Scientist: Our target is holo-[acyl-carrier-protein] synthase from Alphaproteobacteria. The site mixes greasy and aromatic side chains with many lysines and arginines and a few acids. How does a 92-residue minibinder cover the nonpolar parts while satisfying the charges?

The target sequence is: MIFGVGTDIIDTNRINKLLNKYNDKFIKRIFGSNEIGLLNKKKIIDNFLAKRFAGKEATWKALCSKRGDGLNFREIEILNNQEGKPYLFFSGKTKDYITFKEKSLGADLKFDISLSDEPPYALAFVVISLAPIKKVLHKN

The starting design is: DDDDDDPSEEAIRLRNLAKQIVLAILILIDDGSSDEEAEAVVEEDLEDAETPDQKRRVLRFAVRYAEEISDDEDEADRTINILRRVQARVLG

Backbone model:
Amino acid sequence: MIFGVGTDIIDTNRINKLLNKYNDKFIKRIFGSNEIGLLNKKKIIDNFLAKRFAGKEATWKALCSKRGDGLNFREIEILNNQEGKPYLFFSGKTKDYITFKEKSLGADLKFDISLSDEPPYALAFVVISLAPIKKVLHKN
Amino acid sequence: DDDDDDPSEEAIRLRNLAKQIVLAILILIDDGSSDEEAEAVVEEDLEDAETPDQKRRVLRFAVRYAEEISDDEDEADRTINILRRVQARVLG
């Protein structure tokens, strides 16, 4: 069962403008530490950042989130597995919100993401599915 | 949001400009800049919207976007106040 769907399209030129003017300040405001670690290995970072920025926005839309839900873009990270496939990683208050949502629903949320680009645009598409909880969650 | 559903090239351009403007405010706030300094940057960036109607559309989306991307309510409120002061100054 699909819980939510989100998509976003980003003009990479706008990301370039922010990057040129604000550099590390822009990066640290929007991207998480794991994403920043990946940047150290990239020569062309504007496309990398634009895709992941679109991914964060698509995730926000798919969750149907509102102001005050505790979602921060730094806490929505788009990382790659060994095959290069993107996946979503959550931390901080954003992870707490998702965990609370799962408890309220009585089901796990499964996130799937796809990234694409056609210059000057970057695109992300996020699907959130419900999966039954196999075990009773242990309260800490 | 209704504006997010408009697929036209112009609407996409204006929404992306709004995102740029809000991100600039948030970065400047994090860096310790004054509200007045942020307002000046907003006015400069808003010149990419050529008509008063386009400027109004950009600022309308920017207000909603600030609520989405801000870390907390205080940051959102400060950002929205900056946008509203520029709106009043530029659009009367």

Colleague: We can examine that one mutation at a time, comparing each variant with the working design, the best so far. All structures and effects here are predicted, with no binding measurements behind them.

Scientist: What does L23F do, in the binder's first helix?

Colleague: Predicted affinity is lower. Phenylalanine packs against the same target residues as leucine: Leu18, Ile30 and Phe53. The contacts don't explain the loss, though a rigid ring may fit this hydrophobic patch less comfortably.

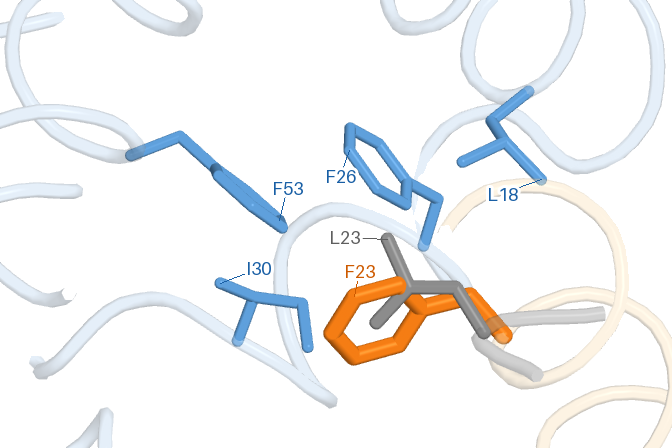
L23F beside target Leu18, Ile30 and Phe53, with the old side chain gray, the new one orange and target residues blue. Throughout, dashed lines are the polar contacts of just the one model drawn; a bond that most other predictions lack is treated as absent in the text.

Scientist: And D4E, in the loop at the binder's N-terminus?

Colleague: The modelled interaction is essentially unchanged. Aspartate has no stable partner, while the longer glutamate reaches a salt bridge with target Lys61. An exposed ion pair on a flexible tail probably contributes little.

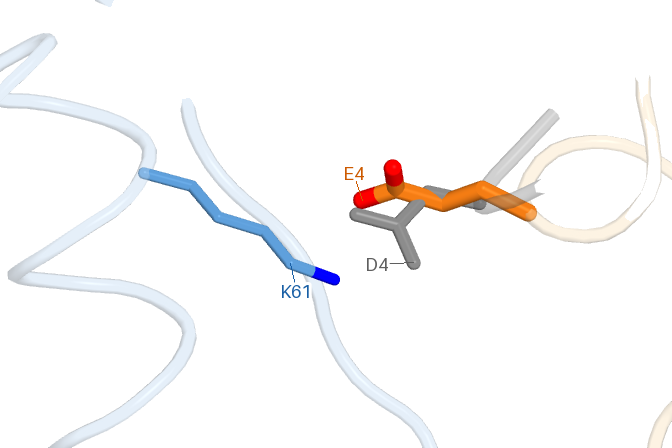
D4E with target Lys61.

Scientist: What about L28A, in the first helix?

Colleague: Predicted affinity holds steady. Leucine rests against target Tyr22 and alanine loses that contact, so this bit of packing appears dispensable.

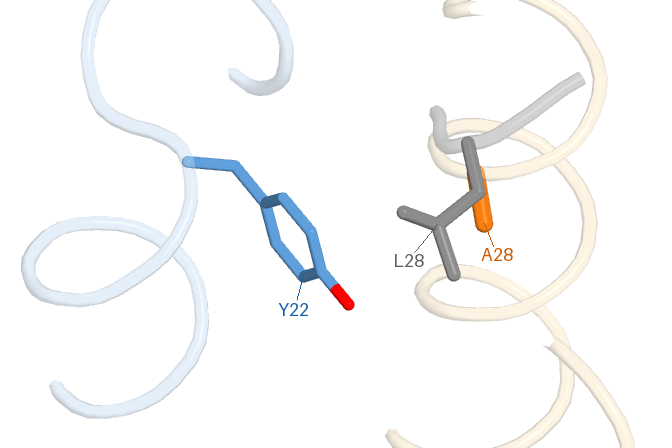
L28A with target Tyr22.

Scientist: How does its neighbor respond to I27Y?

Colleague: With a large predicted loss. Isoleucine nestles among target Tyr22, Lys25, Phe26 and Arg29. Tyrosine keeps only Tyr22 and Lys25, and binder Asp31 stops packing against Lys25. The ring seems too big to settle where the branched chain sits.

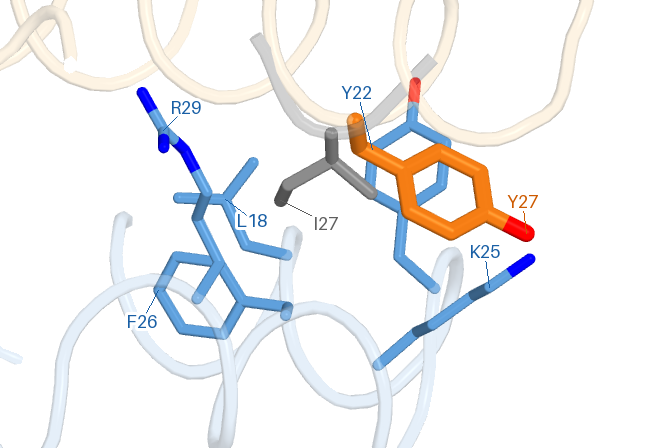
I27Y among target Tyr22, Lys25, Phe26 and Arg29.

Scientist: What happens with A76S, in the fourth helix?

Colleague: There is no appreciable predicted change. Alanine has no lasting target contact, and serine touches target Arg67, apparently too peripherally to matter.

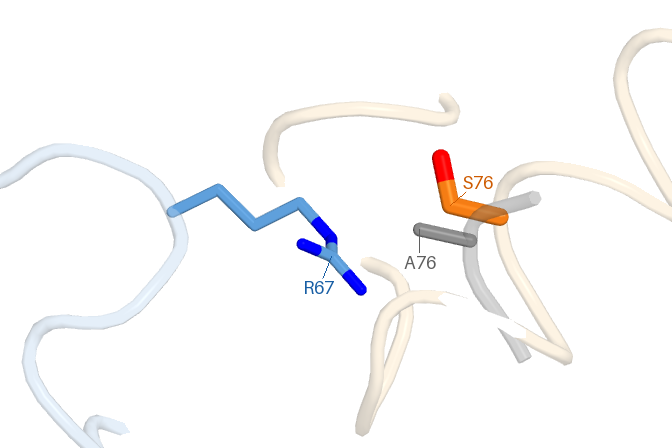
A76S with target Arg67.

Scientist: Back in the first helix, what does K19I do?

Colleague: The modelled interaction gets weaker. Lysine forms salt bridges with target Asp8 and Glu57. Isoleucine trades these for packing against target Phe53, and binder Tyr65 loses its hydrogen bond to Glu57. Nonpolar contact seems a poor substitute for a positive charge between those acids.

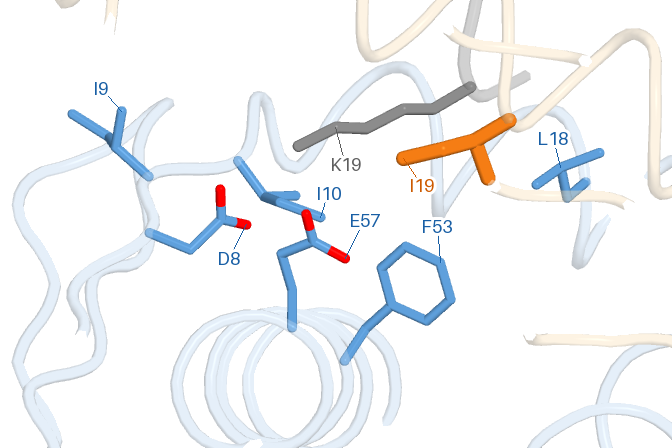
K19I near target Asp8, Phe53 and Glu57.

Scientist: And K19Y at the same position?

Colleague: Predicted affinity is much lower. Tyrosine lies against target Arg14 and Phe53 but also forfeits the salt bridges, and binder Asn16 loses its hydrogen bond to the backbone of target Asp11. Both replacements point to the charge, and the ring may additionally dislodge its neighbors.

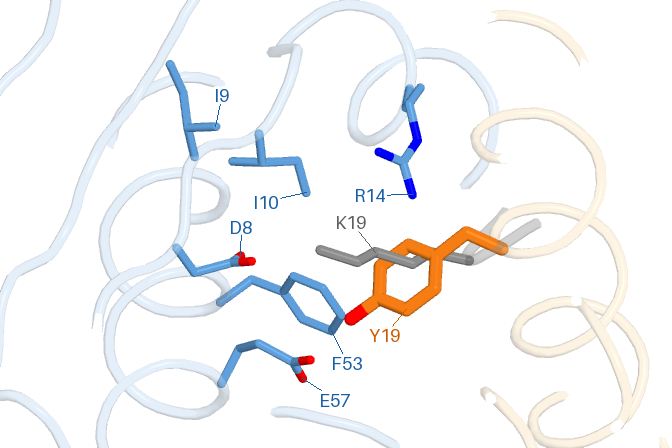
K19Y near target Asp8, Arg14, Phe53 and Glu57.

Scientist: What comes of I27W?

Colleague: A large predicted loss. The variant cannot be placed reliably on the target, so its contacts are uncertain. Together with tyrosine, it suggests that isoleucine's niche by target Tyr22 and Phe26 has no room for large aromatics.

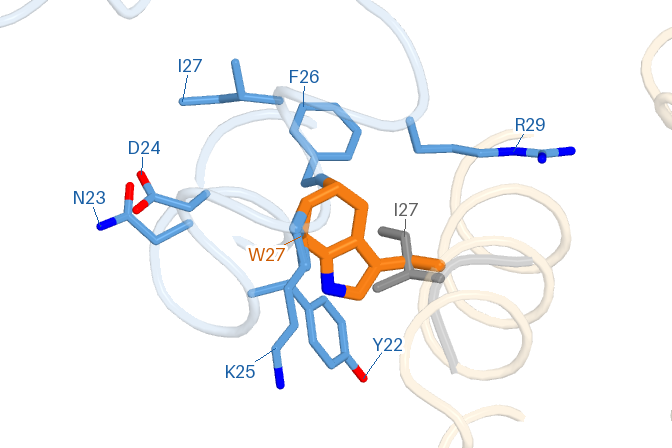
I27W near target Tyr22, Lys25, Phe26 and Arg29.

Scientist: How about E68F, in the third helix?

Colleague: Predicted affinity stays about level. Glutamate packs against target Trp60. Phenylalanine keeps that, adds a backbone hydrogen bond to it, and reaches target Glu57, Lys61 and Phe73. However, binder Asn16 loses its hydrogen bond to target Asp11, so gains and losses may cancel.

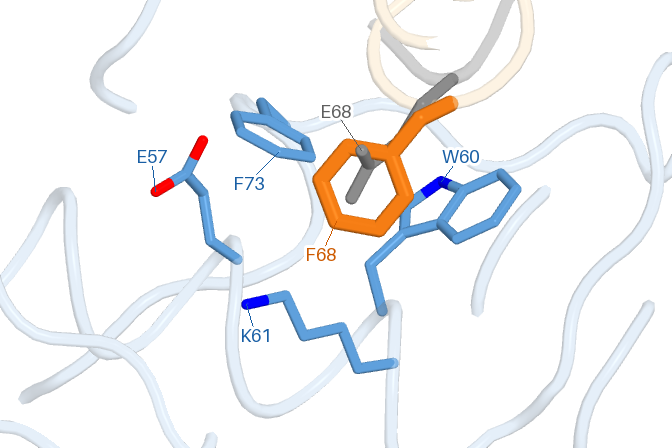
E68F among target Glu57, Trp60, Lys61 and Phe73.

Scientist: What does D4Q do in the tail?

Colleague: It leaves the modelled interaction much as it is. Glutamine only grazes target Lys61, where aspartate has no steady contact. Charged or neutral, this position seems to matter little, and the starting sequence remains the working design.

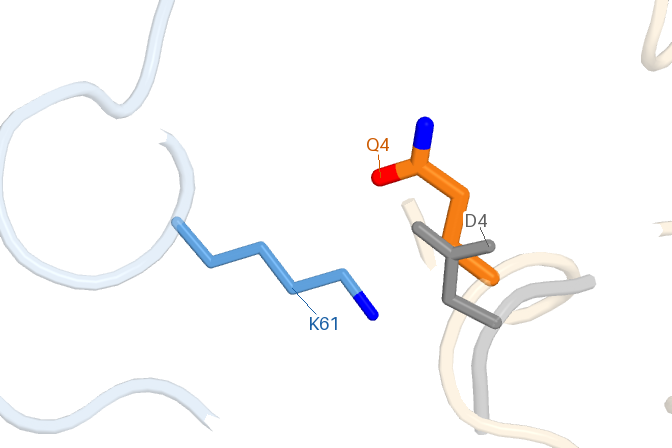
D4Q with target Lys61.

Scientist: And N16S, in the first helix?

Colleague: The modelled interaction gets stronger. Serine keeps asparagine's hydrogen bond to the backbone of target Asp11, while its packing shifts from target Ile10 and Asp11 to Asp11 and Arg14. Binder Glu9 now meets target Tyr121, and binder Arg13 no longer crowds the like-charged target Arg14. The smaller side chain may let the helix seat better. N16S joins the working design.

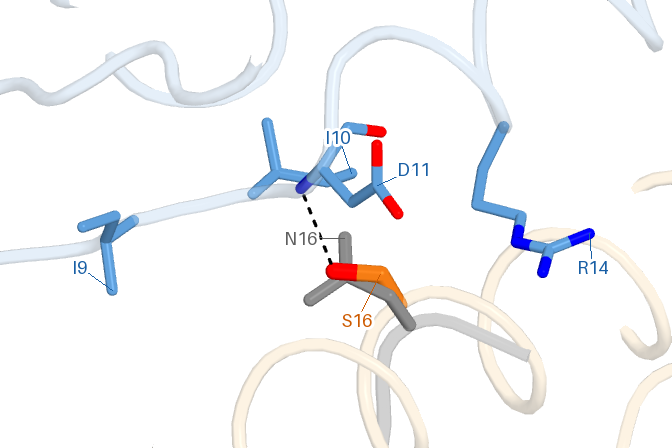
N16S beside target Ile10, Asp11 and Arg14.

Scientist: What about D48N, in the second helix?

Colleague: That brings a predicted loss. Aspartate pairs with target Arg14 and Lys17, whereas asparagine merely brushes Arg14. Since the two are nearly the same size, the negative charge is probably what counts.

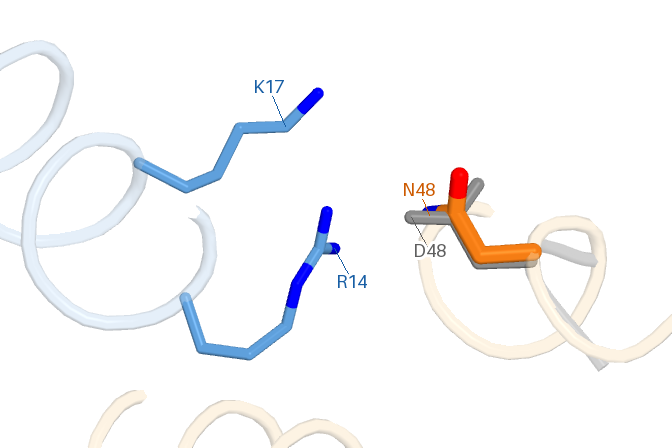
D48N with target Arg14 and Lys17.

Scientist: How does I69V fare, in the third helix?

Colleague: Predicted affinity is higher. In the working design, isoleucine packs only against target Phe73. Valine keeps that, adds target Leu71 and makes a backbone hydrogen bond to target Arg29, while binder Leu23 also reaches Phe73. Removing one carbon plausibly lets the surfaces close up. The working design now carries N16S and I69V.

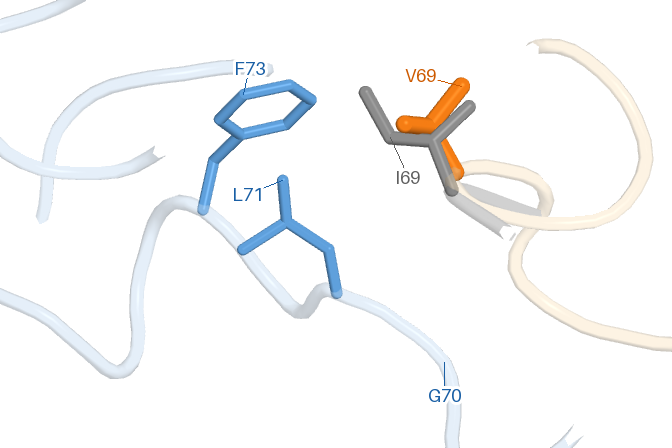
I69V beside target Leu71 and Phe73.

Scientist: What does D31W do, near the end of the first helix?

Colleague: It makes little difference to predicted affinity. Tryptophan gives up aspartate's salt bridge with target Lys25 but still lies against that lysine. Either the ion pair is worth little or the ring compensates.

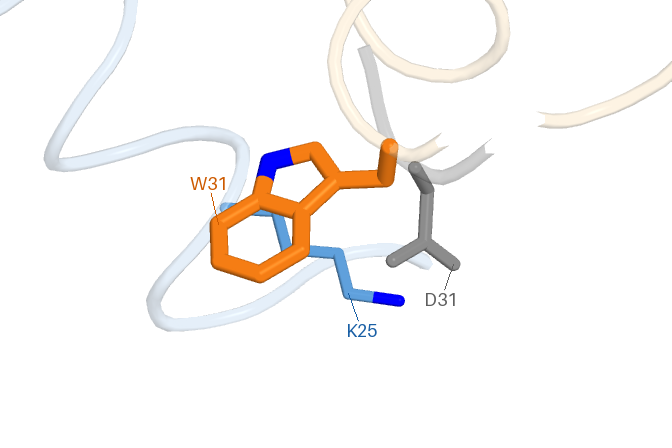
D31W with target Lys25.

Scientist: And E73D, in the fourth helix?

Colleague: The modelled interaction is about the same. Neither acid keeps a steady contact with the target, and the charge is preserved.

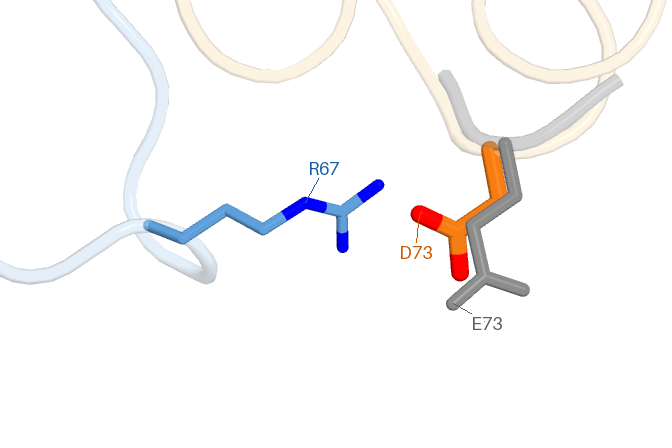
E73D near target Arg67.

Scientist: What follows from the charge reversal E68R?

Colleague: Neither a predicted gain nor a loss. Arginine still packs against target Trp60 and adds a salt bridge to target Glu57. But glutamate's backbone hydrogen bond with target Leu71 goes, as does the packing of binder Val69 on Leu71 and binder Leu23 on target Phe73. It looks like an even trade.

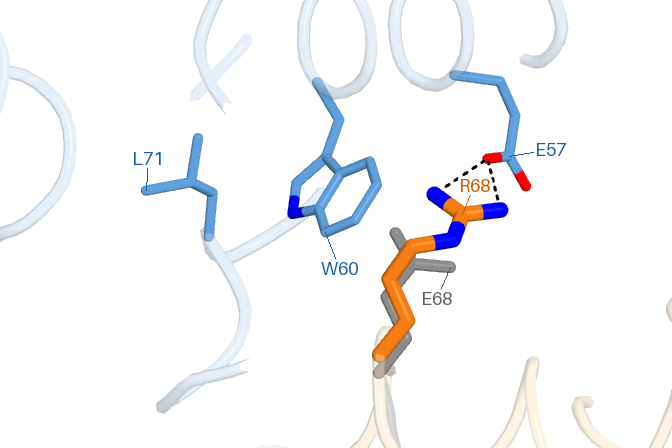
E68R near target Glu57, Trp60 and Leu71.

Scientist: What about A24S, in the first helix?

Colleague: Predicted affinity barely moves. Serine retains alanine's packing against target Tyr22 and adds a hydrogen bond to it, while binder Leu23 loses touch with target Phe73. The new bond may only repay the cost of taking a hydroxyl out of water.

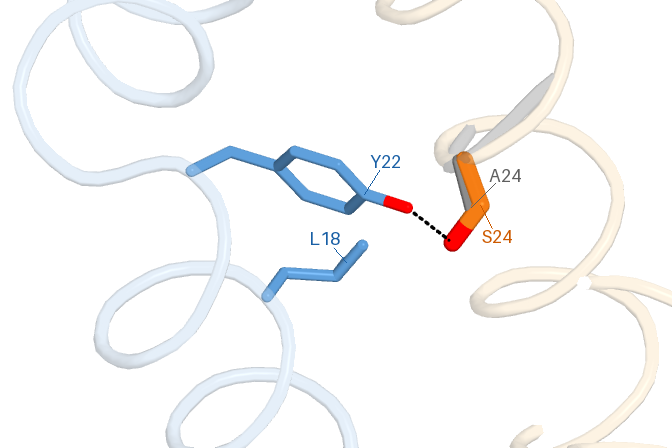
A24S beside target Leu18 and Tyr22.

Scientist: And R13E, earlier in that helix?

Colleague: The modelled interaction is no stronger or weaker to speak of. Arginine only skims target Asp11 and Tyr121. Glutamate hydrogen-bonds to Tyr121, but sits near the like-charged Asp11, and binder Glu9 stops packing against Tyr121. These effects may offset one another.

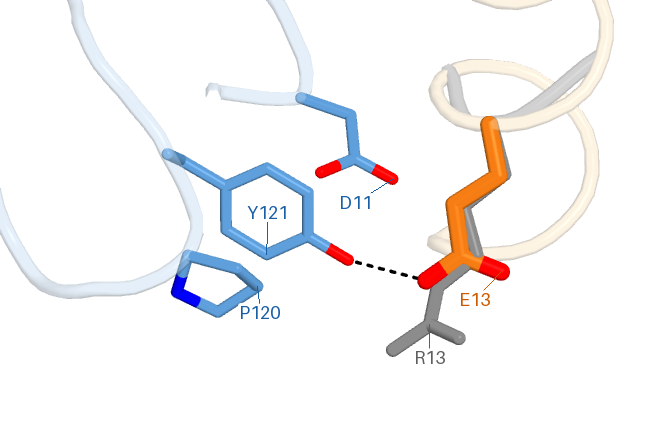
R13E near target Asp11 and Tyr121.

Scientist: Which design comes out best overall?

Colleague: The one with N16S and I69V. Its predicted affinity is much higher than the starting design's, and its interface is modelled with confidence.

Its sequence is: DDDDDDPSEEAIRLRSLAKQIVLAILILIDDGSSDEEAEAVVEEDLEDAETPDQKRRVLRFAVRYAEEVSDDEDEADRTINILRRVQARVLG

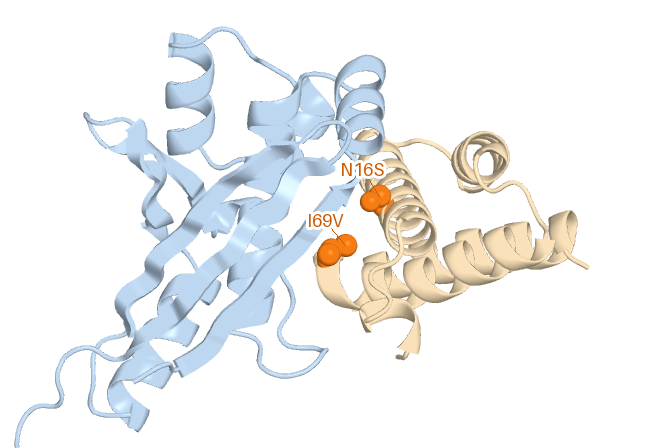
The final complex, with the target pale blue, the binder pale orange and the side chains changed by N16S and I69V as orange spheres.

Scientist: So what does this target want from a binder?

Colleague: The predictions favor a compact aliphatic center. Binder Leu23 covers target Leu18, Ile30, Phe53 and Phe73, binder Ile27 fits among target Tyr22, Phe26 and Arg29, and binder Val69 meets target Leu71 and Phe73. Nearby, position 16 does better with a small serine that still hydrogen-bonds to the target's backbone.

They also favor charges that each engage a pair of opposite ones: binder Lys19 with target Asp8 and Glu57, and binder Asp48 with target Arg14 and Lys17. Binder Asp30, Asp71 and Glu75 gather around target Arg29, though no variant tests their worth.

Binder positions 4, 13, 24, 28, 31, 68, 73 and 76 tolerate the substitutions tried, and extra contacts there bring no clear predicted gain. The changes to avoid, going by the predictions, are aromatic rings at 23 and especially 27, and loss of the charge at 19 or 48.